Shaping a nanobody against an acetyltransferase

Our target was an acetyltransferase, or possibly one domain of it, with this sequence: MKSLLRDDVLKGRKPFTWRRILLRCWRQPGKRFIVWWRIANCLFLQGGTFRRWAAFRINRKLESQYNTEIMLGADIGGGFRITHFHGVVITHNVVIGKNLLIRQNTTIGTKNNYGDRLITIGDNVNIGANSCIIGDQITIGDNVTIGAMSFINKDIPSNCTVYTEKVLSIKVAAAK

The site combined strands, neighbouring loops and helices, offering hydrophobic side chains alongside several aspartates. Against it we had this starting nanobody: EVQLVESGGGLVQAGGSLRLSCVASGITSKLPNSAWYRQPPGNERDWVATINDRVTRYADSVKGRFTVSRDNAKNTLYLQMNSLEPEDTATYYCWDYKRKIWGQGTLVTVSS

Everything I say about structure and binding comes from computational prediction, with nothing measured. Residues are numbered sequentially along each chain, without an antibody numbering scheme. At each step, a script made substitutions in the best design so far, and the result was compared with that design.

Step one changed arginine 54 to glutamine and tryptophan 95 to leucine. The arginine, in CDR2, had formed a salt bridge with the target's Asp155, and the tryptophan, in CDR3, had rested against its Leu45. Predicted affinity fell. No reliable binding arrangement emerged, so losing either the charge or the broad ring could have been responsible.

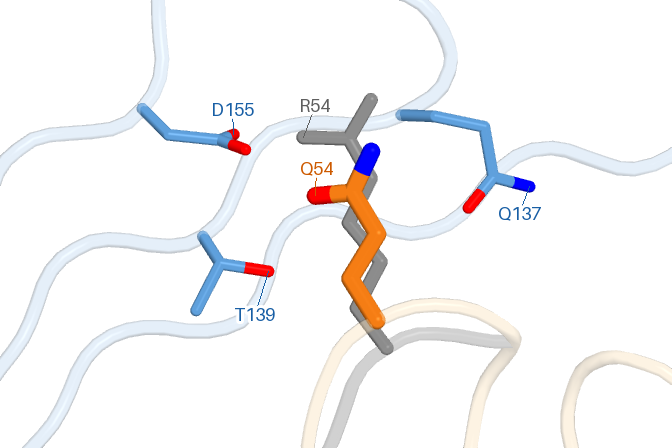
Arginine 54 to glutamine near the target's Gln137, Thr139 and Asp155, with the old side chain gray, the new one orange and target residues blue. Here and below, any dashes link polar atoms that lie close in one sampled model; the text follows the consensus of the predictions, so the two can differ.

Step two changed proline 32 to tyrosine and tyrosine 97 to isoleucine. The CDR1 proline had grazed the target's Asp116, while the CDR3 tyrosine had lain against its Val95 and Leu118. This variant was flagged as probably looser. Its position was uncertain, but isoleucine may have been a poor replacement for a flat ring.

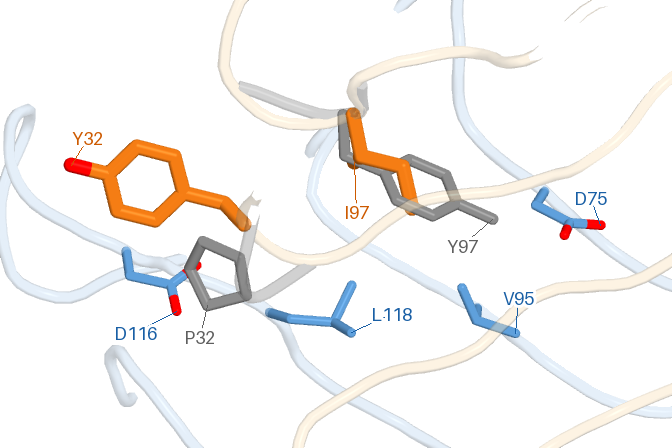
Tyrosine 97 to isoleucine and proline 32 to tyrosine, with the target's Asp75, Val95, Asp116 and Leu118.

Step three changed arginine 54 to lysine and lysine 100 to glutamine. The arginine had paired with the target's Asp155. The CDR3 lysine had touched the target's Phe44 and His92, hydrogen bonding to the histidine and, through its own backbone, to Arg52. With both introduced, modelled binding improved, and we carried them forward.

The new Lys54 kept the salt bridge and also met the target's Gln137, bonding to its backbone, although the binder's Asp53 lost its bond to that residue. Gln100 stayed against the target's Phe44 and His92 and bonded to the backbone of its Leu72. A neutral amide may have suited this spot near the target's Arg52, but neither substitution was tested alone.

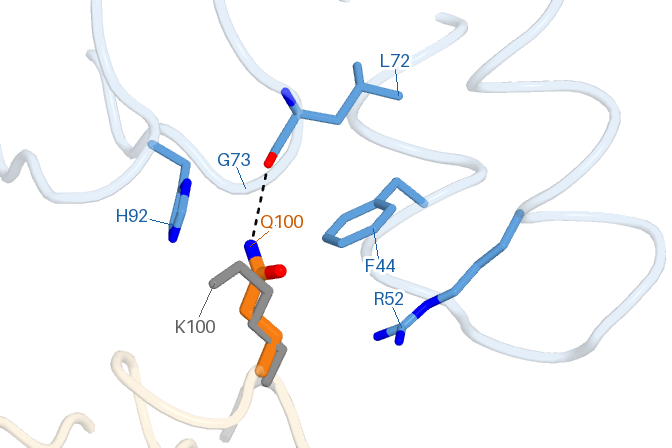
Lysine 100 to glutamine, with the target's Phe44, Arg52, Leu72 and His92.

Step four changed serine 34 to methionine and threonine 50 to lysine. The CDR1 serine had no lasting target contact, and the CDR2 threonine had touched the target's Val95. Predicted affinity dropped. The complex was too uncertain for contacts to explain why.

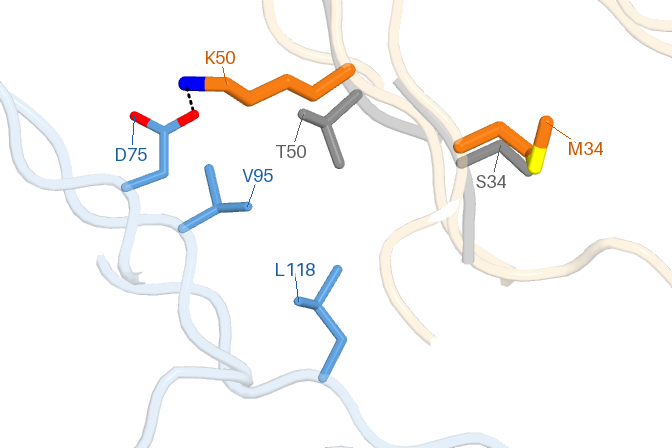
Threonine 50 to lysine and serine 34 to methionine, with the target's Asp75, Val95 and Leu118.

Step five changed arginine 57 to tyrosine and tyrosine 97 to glycine. The CDR2 arginine had touched the target's Thr120 and formed salt bridges with its Asp123 and Asp142; the tyrosine had covered its Val95 and Leu118. The pair came out as probably much looser. No dependable arrangement was found, plausibly because charge pairing and hydrophobic cover went together.

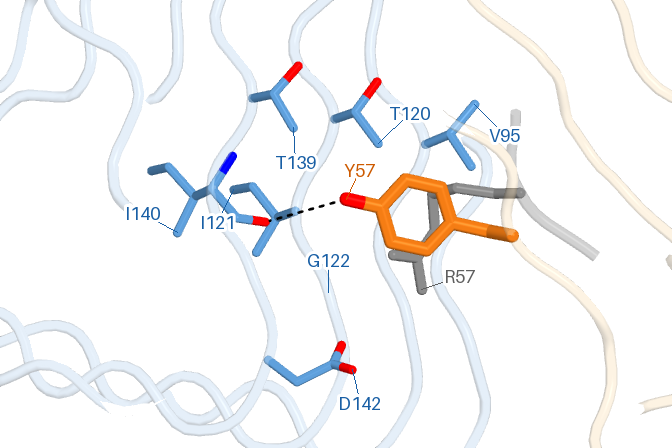
Arginine 57 to tyrosine, with the target's Val95, Thr120, Thr139 and Asp142.

Step six changed lysine 30 to glycine and lysine 54 to isoleucine. The first, in CDR1, had brushed the target's Asp116, and the second had engaged its Gln137 and Asp155. Modelled binding declined sharply. The placement was unresolved, but removing two positive charges near aspartates was a likely cause.

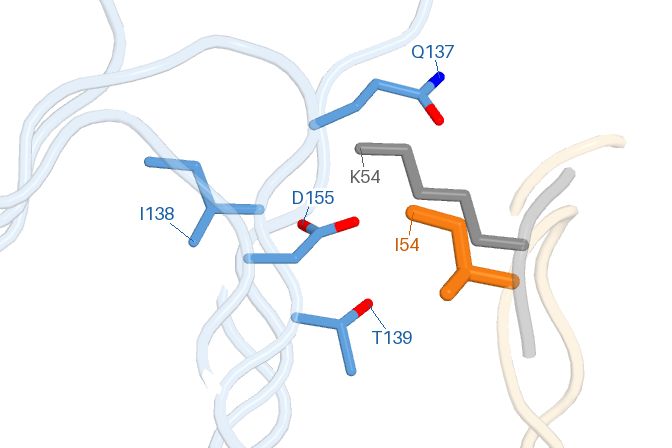
Lysine 54 to isoleucine, with the target's Gln137, Thr139 and Asp155.

Step seven changed proline 32 to lysine and tryptophan 95 to valine. These had rested on the target's Asp116 and Leu45, respectively. Predicted affinity fell steeply. The nanobody could not be placed reliably; perhaps valine was too small to reach the leucine, or the loop needed proline's stiffness.

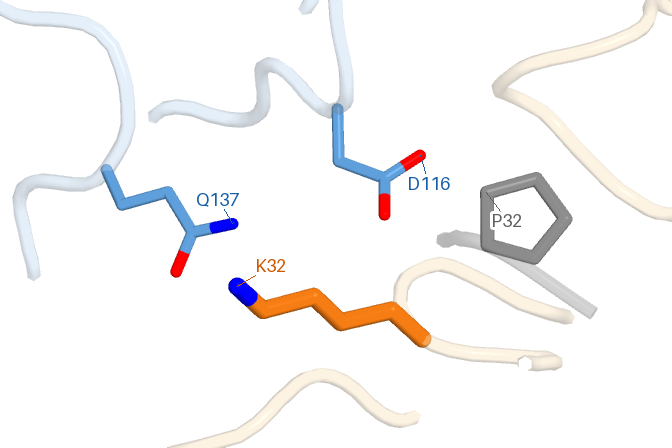
Proline 32 to lysine, with the target's Asp116 and Gln137.

Step eight changed proline 32 to serine and threonine 50 to isoleucine, residues that had touched the target's Asp116 and Val95, respectively. The verdict was probably looser. Ser32 gained a hydrogen bond to the aspartate and Ile50 kept the valine contact, but the binder's Trp95 left the target's Leu45. That loss may have outweighed the new bond.

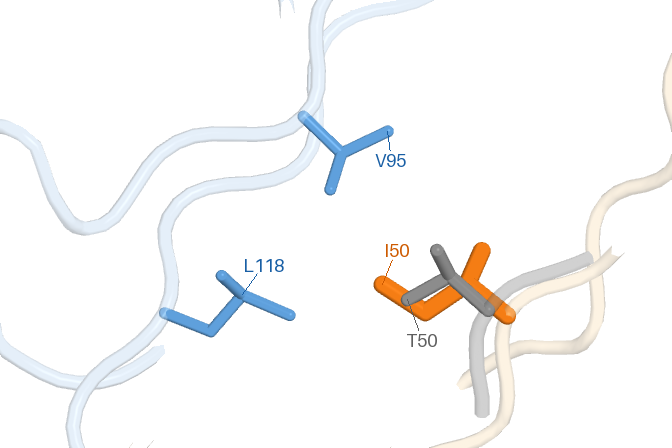
Threonine 50 to isoleucine, with the target's Val95 and Leu118.

Step nine changed threonine 50 to lysine and asparagine 52 to leucine. The threonine had touched the target's Val95, while the asparagine, also in CDR2, had met its Leu118 and hydrogen bonded to its Thr120. Modelled binding improved greatly, and this became the best design so far.

Lys50 formed a salt bridge with the target's Asp75, which the binder's Tyr97 now also touched, and Leu52 settled against the target's Val95 and Leu118. These gains apparently outweighed some losses, including hydrogen bonds from the binder's Tyr37 and Lys54. Remember that Lys50 had fared poorly alongside Met34. One reading is that it paid off once leucine took over covering the valine.

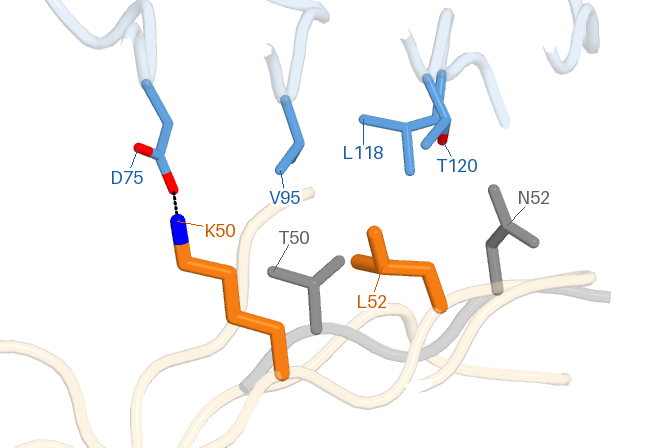
Asparagine 52 to leucine and threonine 50 to lysine, with the target's Asp75, Val95, Leu118 and Thr120.

Step ten changed serine 34 to methionine and valine 55 to threonine. The serine still lacked a steady partner, and the CDR2 valine had leaned on the target's Thr120. Predicted affinity stayed about level, so neither was kept. Met34 found no partner either, and Thr55 only grazed Thr120, but the binder's Leu52 now reached that residue, perhaps compensating.

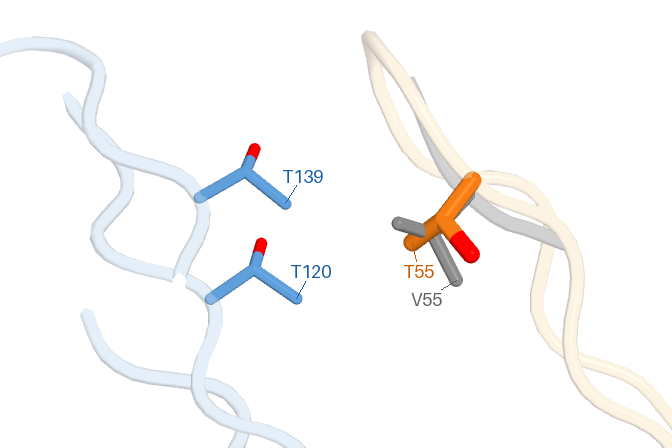
Valine 55 to threonine, with the target's Thr120 and Thr139.

Step eleven changed asparagine 33 to serine and leucine 52 to isoleucine. Both had touched the target's Leu118, and the leucine also its Val95. This design was probably far looser. Ser33 hardly reached Leu118, and Ile52 traded it for the target's Thr120. The nanobody shifted, gaining CDR3 contacts but pulling its framework Glu44 off the target's Met1 and Lys2. Side-chain shape seemed to matter here, beyond hydrophobicity.

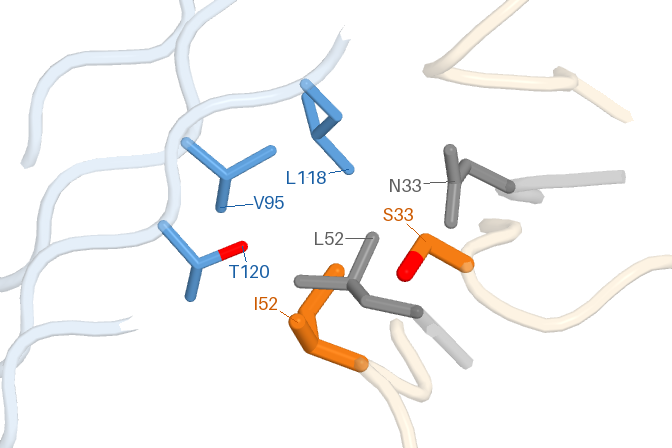
Leucine 52 to isoleucine and asparagine 33 to serine, with the target's Val95, Leu118 and Thr120.

Step twelve changed arginine 57 to threonine and tryptophan 95 to tyrosine. The arginine had paired with the target's Asp142, and the tryptophan had covered its Leu45. Modelled binding declined heavily. No trustworthy arrangement emerged, and the lost charge, the smaller ring or both could have been to blame.

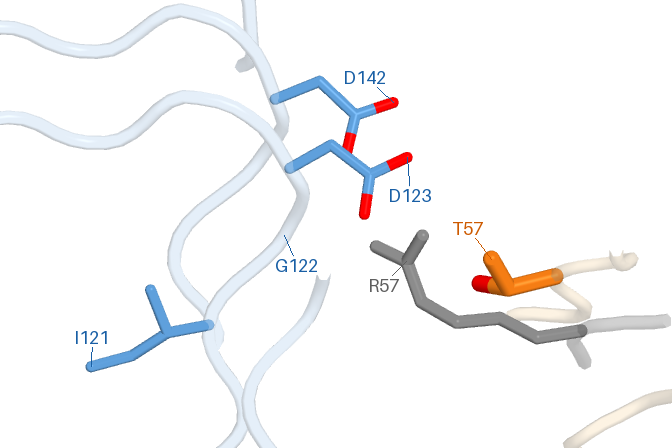
Arginine 57 to threonine, with the target's Asp123 and Asp142.

Step thirteen changed lysine 98 to serine and glutamine 100 to asparagine, both in CDR3. The lysine had formed a salt bridge with the target's Asp116, and the glutamine had touched its Phe44. Predicted affinity fell a long way. Ser98 hydrogen bonded to the target's Asn93 and Arg117, and Asn100 met its Phe44, His92 and Leu72. But the nanobody moved, and its Lys54 lost the target's Asp155. The new contacts apparently could not replace the salt bridges.

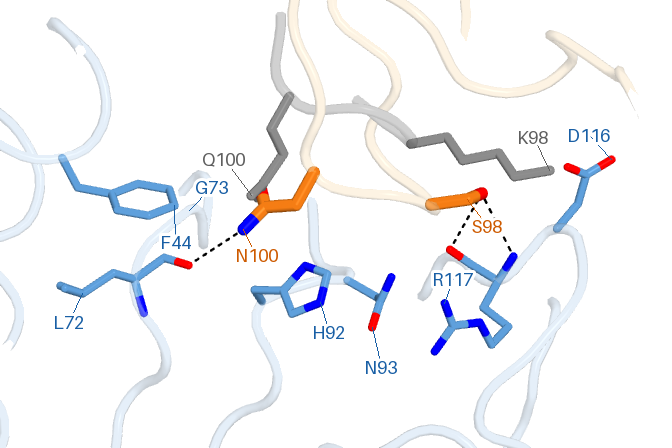
Glutamine 100 to asparagine and lysine 98 to serine, with the target's Phe44, His92, Asn93, Asp116 and Arg117.

Step fourteen changed leucine 52 to tyrosine and arginine 57 to isoleucine. The leucine had sat against the target's Val95 and Leu118, and the arginine had paired with its Asp142. The result was flagged as probably much looser. With no clear placement, I can only suggest crowding by the ring or loss of the charge.

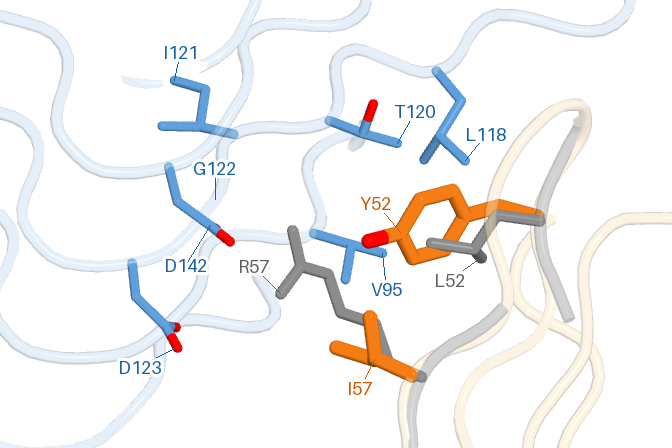
Leucine 52 to tyrosine and arginine 57 to isoleucine, with the target's Val95, Leu118 and Asp142.

Step fifteen changed lysine 30 to aspartate and leucine 52 to threonine. The lysine had skimmed the target's Asp116, and the leucine had spanned its Val95 and Leu118. Modelled binding declined markedly. Asp30 put a negative charge beside the target's aspartate, and Thr52 reached the leucine but not the valine. Both probably hurt.

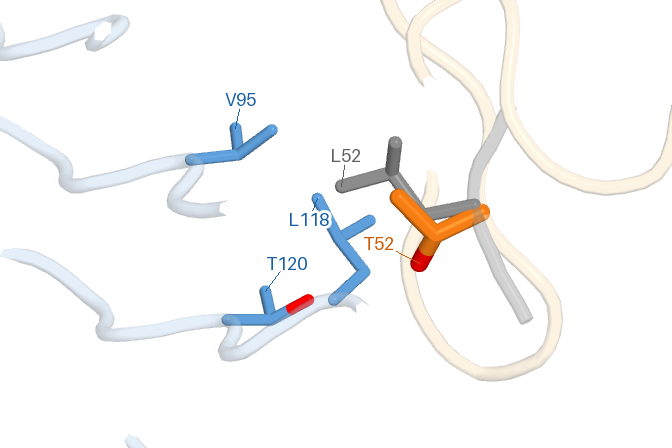
Leucine 52 to threonine, with the target's Val95, Leu118 and Thr120.

Step sixteen changed leucine 52 to threonine and valine 55 to serine. The leucine had covered the target's Val95 and Leu118, and the valine its Thr120. Predicted affinity dropped sharply. Thr52 again missed Val95, and Ser55 scarcely reached Thr120. With Asp30 absent this time, the shared threonine looked the stronger suspect.

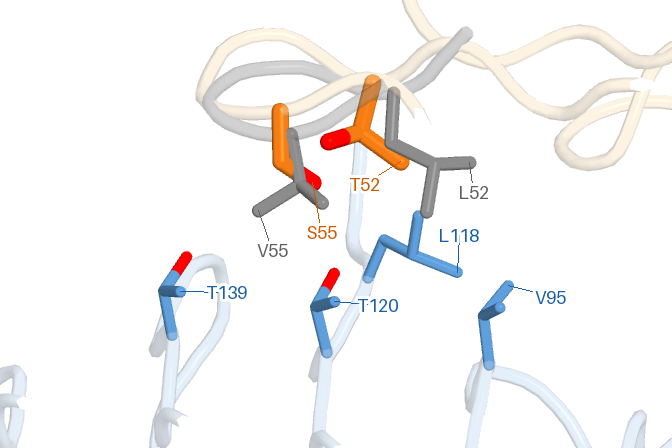
Leucine 52 to threonine and valine 55 to serine, with the target's Val95, Leu118, Thr120 and Thr139.

Step seventeen changed lysine 50 to methionine and lysine 98 to histidine. They had formed salt bridges with the target's Asp75 and Asp116, respectively. This pair was probably far looser. No convincing complex formed, perhaps because methionine is uncharged and histidine mostly so at neutral pH.

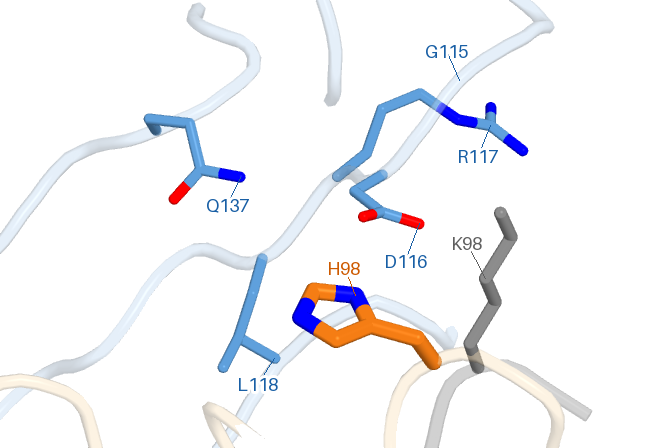
Lysine 98 to histidine, with the target's Asp116, Arg117 and Leu118.

Step eighteen changed leucine 52 to isoleucine and tyrosine 97 to phenylalanine. Both had touched the target's Val95; the leucine also met its Leu118, and the tyrosine hydrogen bonded to its Asp75. Modelled binding declined steeply. The placement was unreliable. Phenylalanine lacks the hydroxyl for that bond, but Ile52 had already accompanied a large predicted loss, so either could explain it.

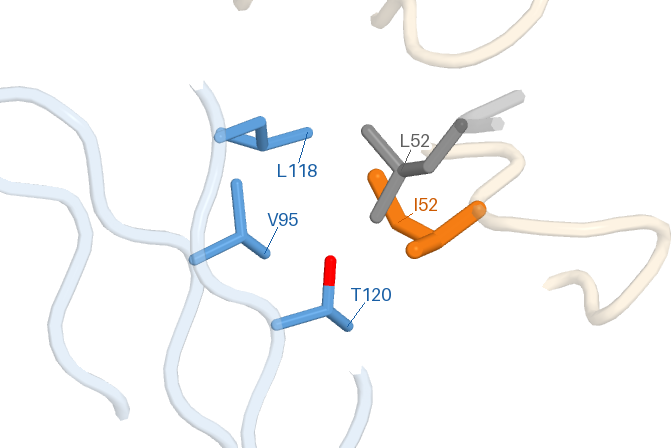
Leucine 52 to isoleucine, with the target's Val95, Leu118 and Thr120.

The best design overall was therefore the one from step nine: EVQLVESGGGLVQAGGSLRLSCVASGITSKLPNSAWYRQPPGNERDWVAKILDKVTRYADSVKGRFTVSRDNAKNTLYLQMNSLEPEDTATYYCWDYKRQIWGQGTLVTVSS

It carried threonine 50 to lysine, asparagine 52 to leucine, arginine 54 to lysine and lysine 100 to glutamine. It was predicted to bind far better than the starting nanobody, with moderate confidence in its interface.

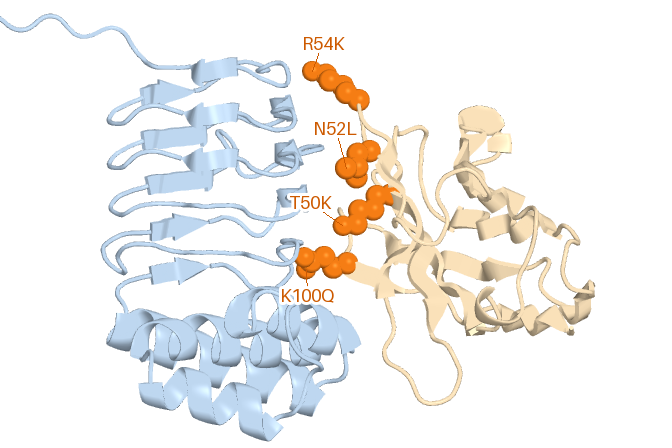
The whole final complex, with the target pale blue, the binder pale orange and side chains differing from the start as orange spheres.

So what did this target want? The predictions favored hydrophobic cover surrounded by positive charges. The binder's Leu52 covered the target's Val95 and Leu118, helped by its own Asn33 and Tyr97, whose hydroxyl could also bond to the target's Asp75. Around them, the binder's Lys50, Lys54, Arg57 and Lys98 paired with the target's Asp75, Asp155, Asp142 and Asp116, respectively. The binder's large Trp95 rested on the target's Leu45, and its neutral Gln100 on Phe44. From the framework, Glu44 held the target's N terminus, Asp60 paired with the target's Lys98, and Trp102 bonded to the backbone of its Leu45.

Substitutions always came in pairs, so individual preferences remain inferences. Still, the predictions argued against neutralizing those positive charges, putting an acid beside the target's Asp116, or replacing the binder's Pro32, Trp95 or Tyr97. Positions 34 and 55 tolerated methionine and threonine together. At position 52, they favored leucine over the beta-branched isoleucine and threonine or the bulkier tyrosine.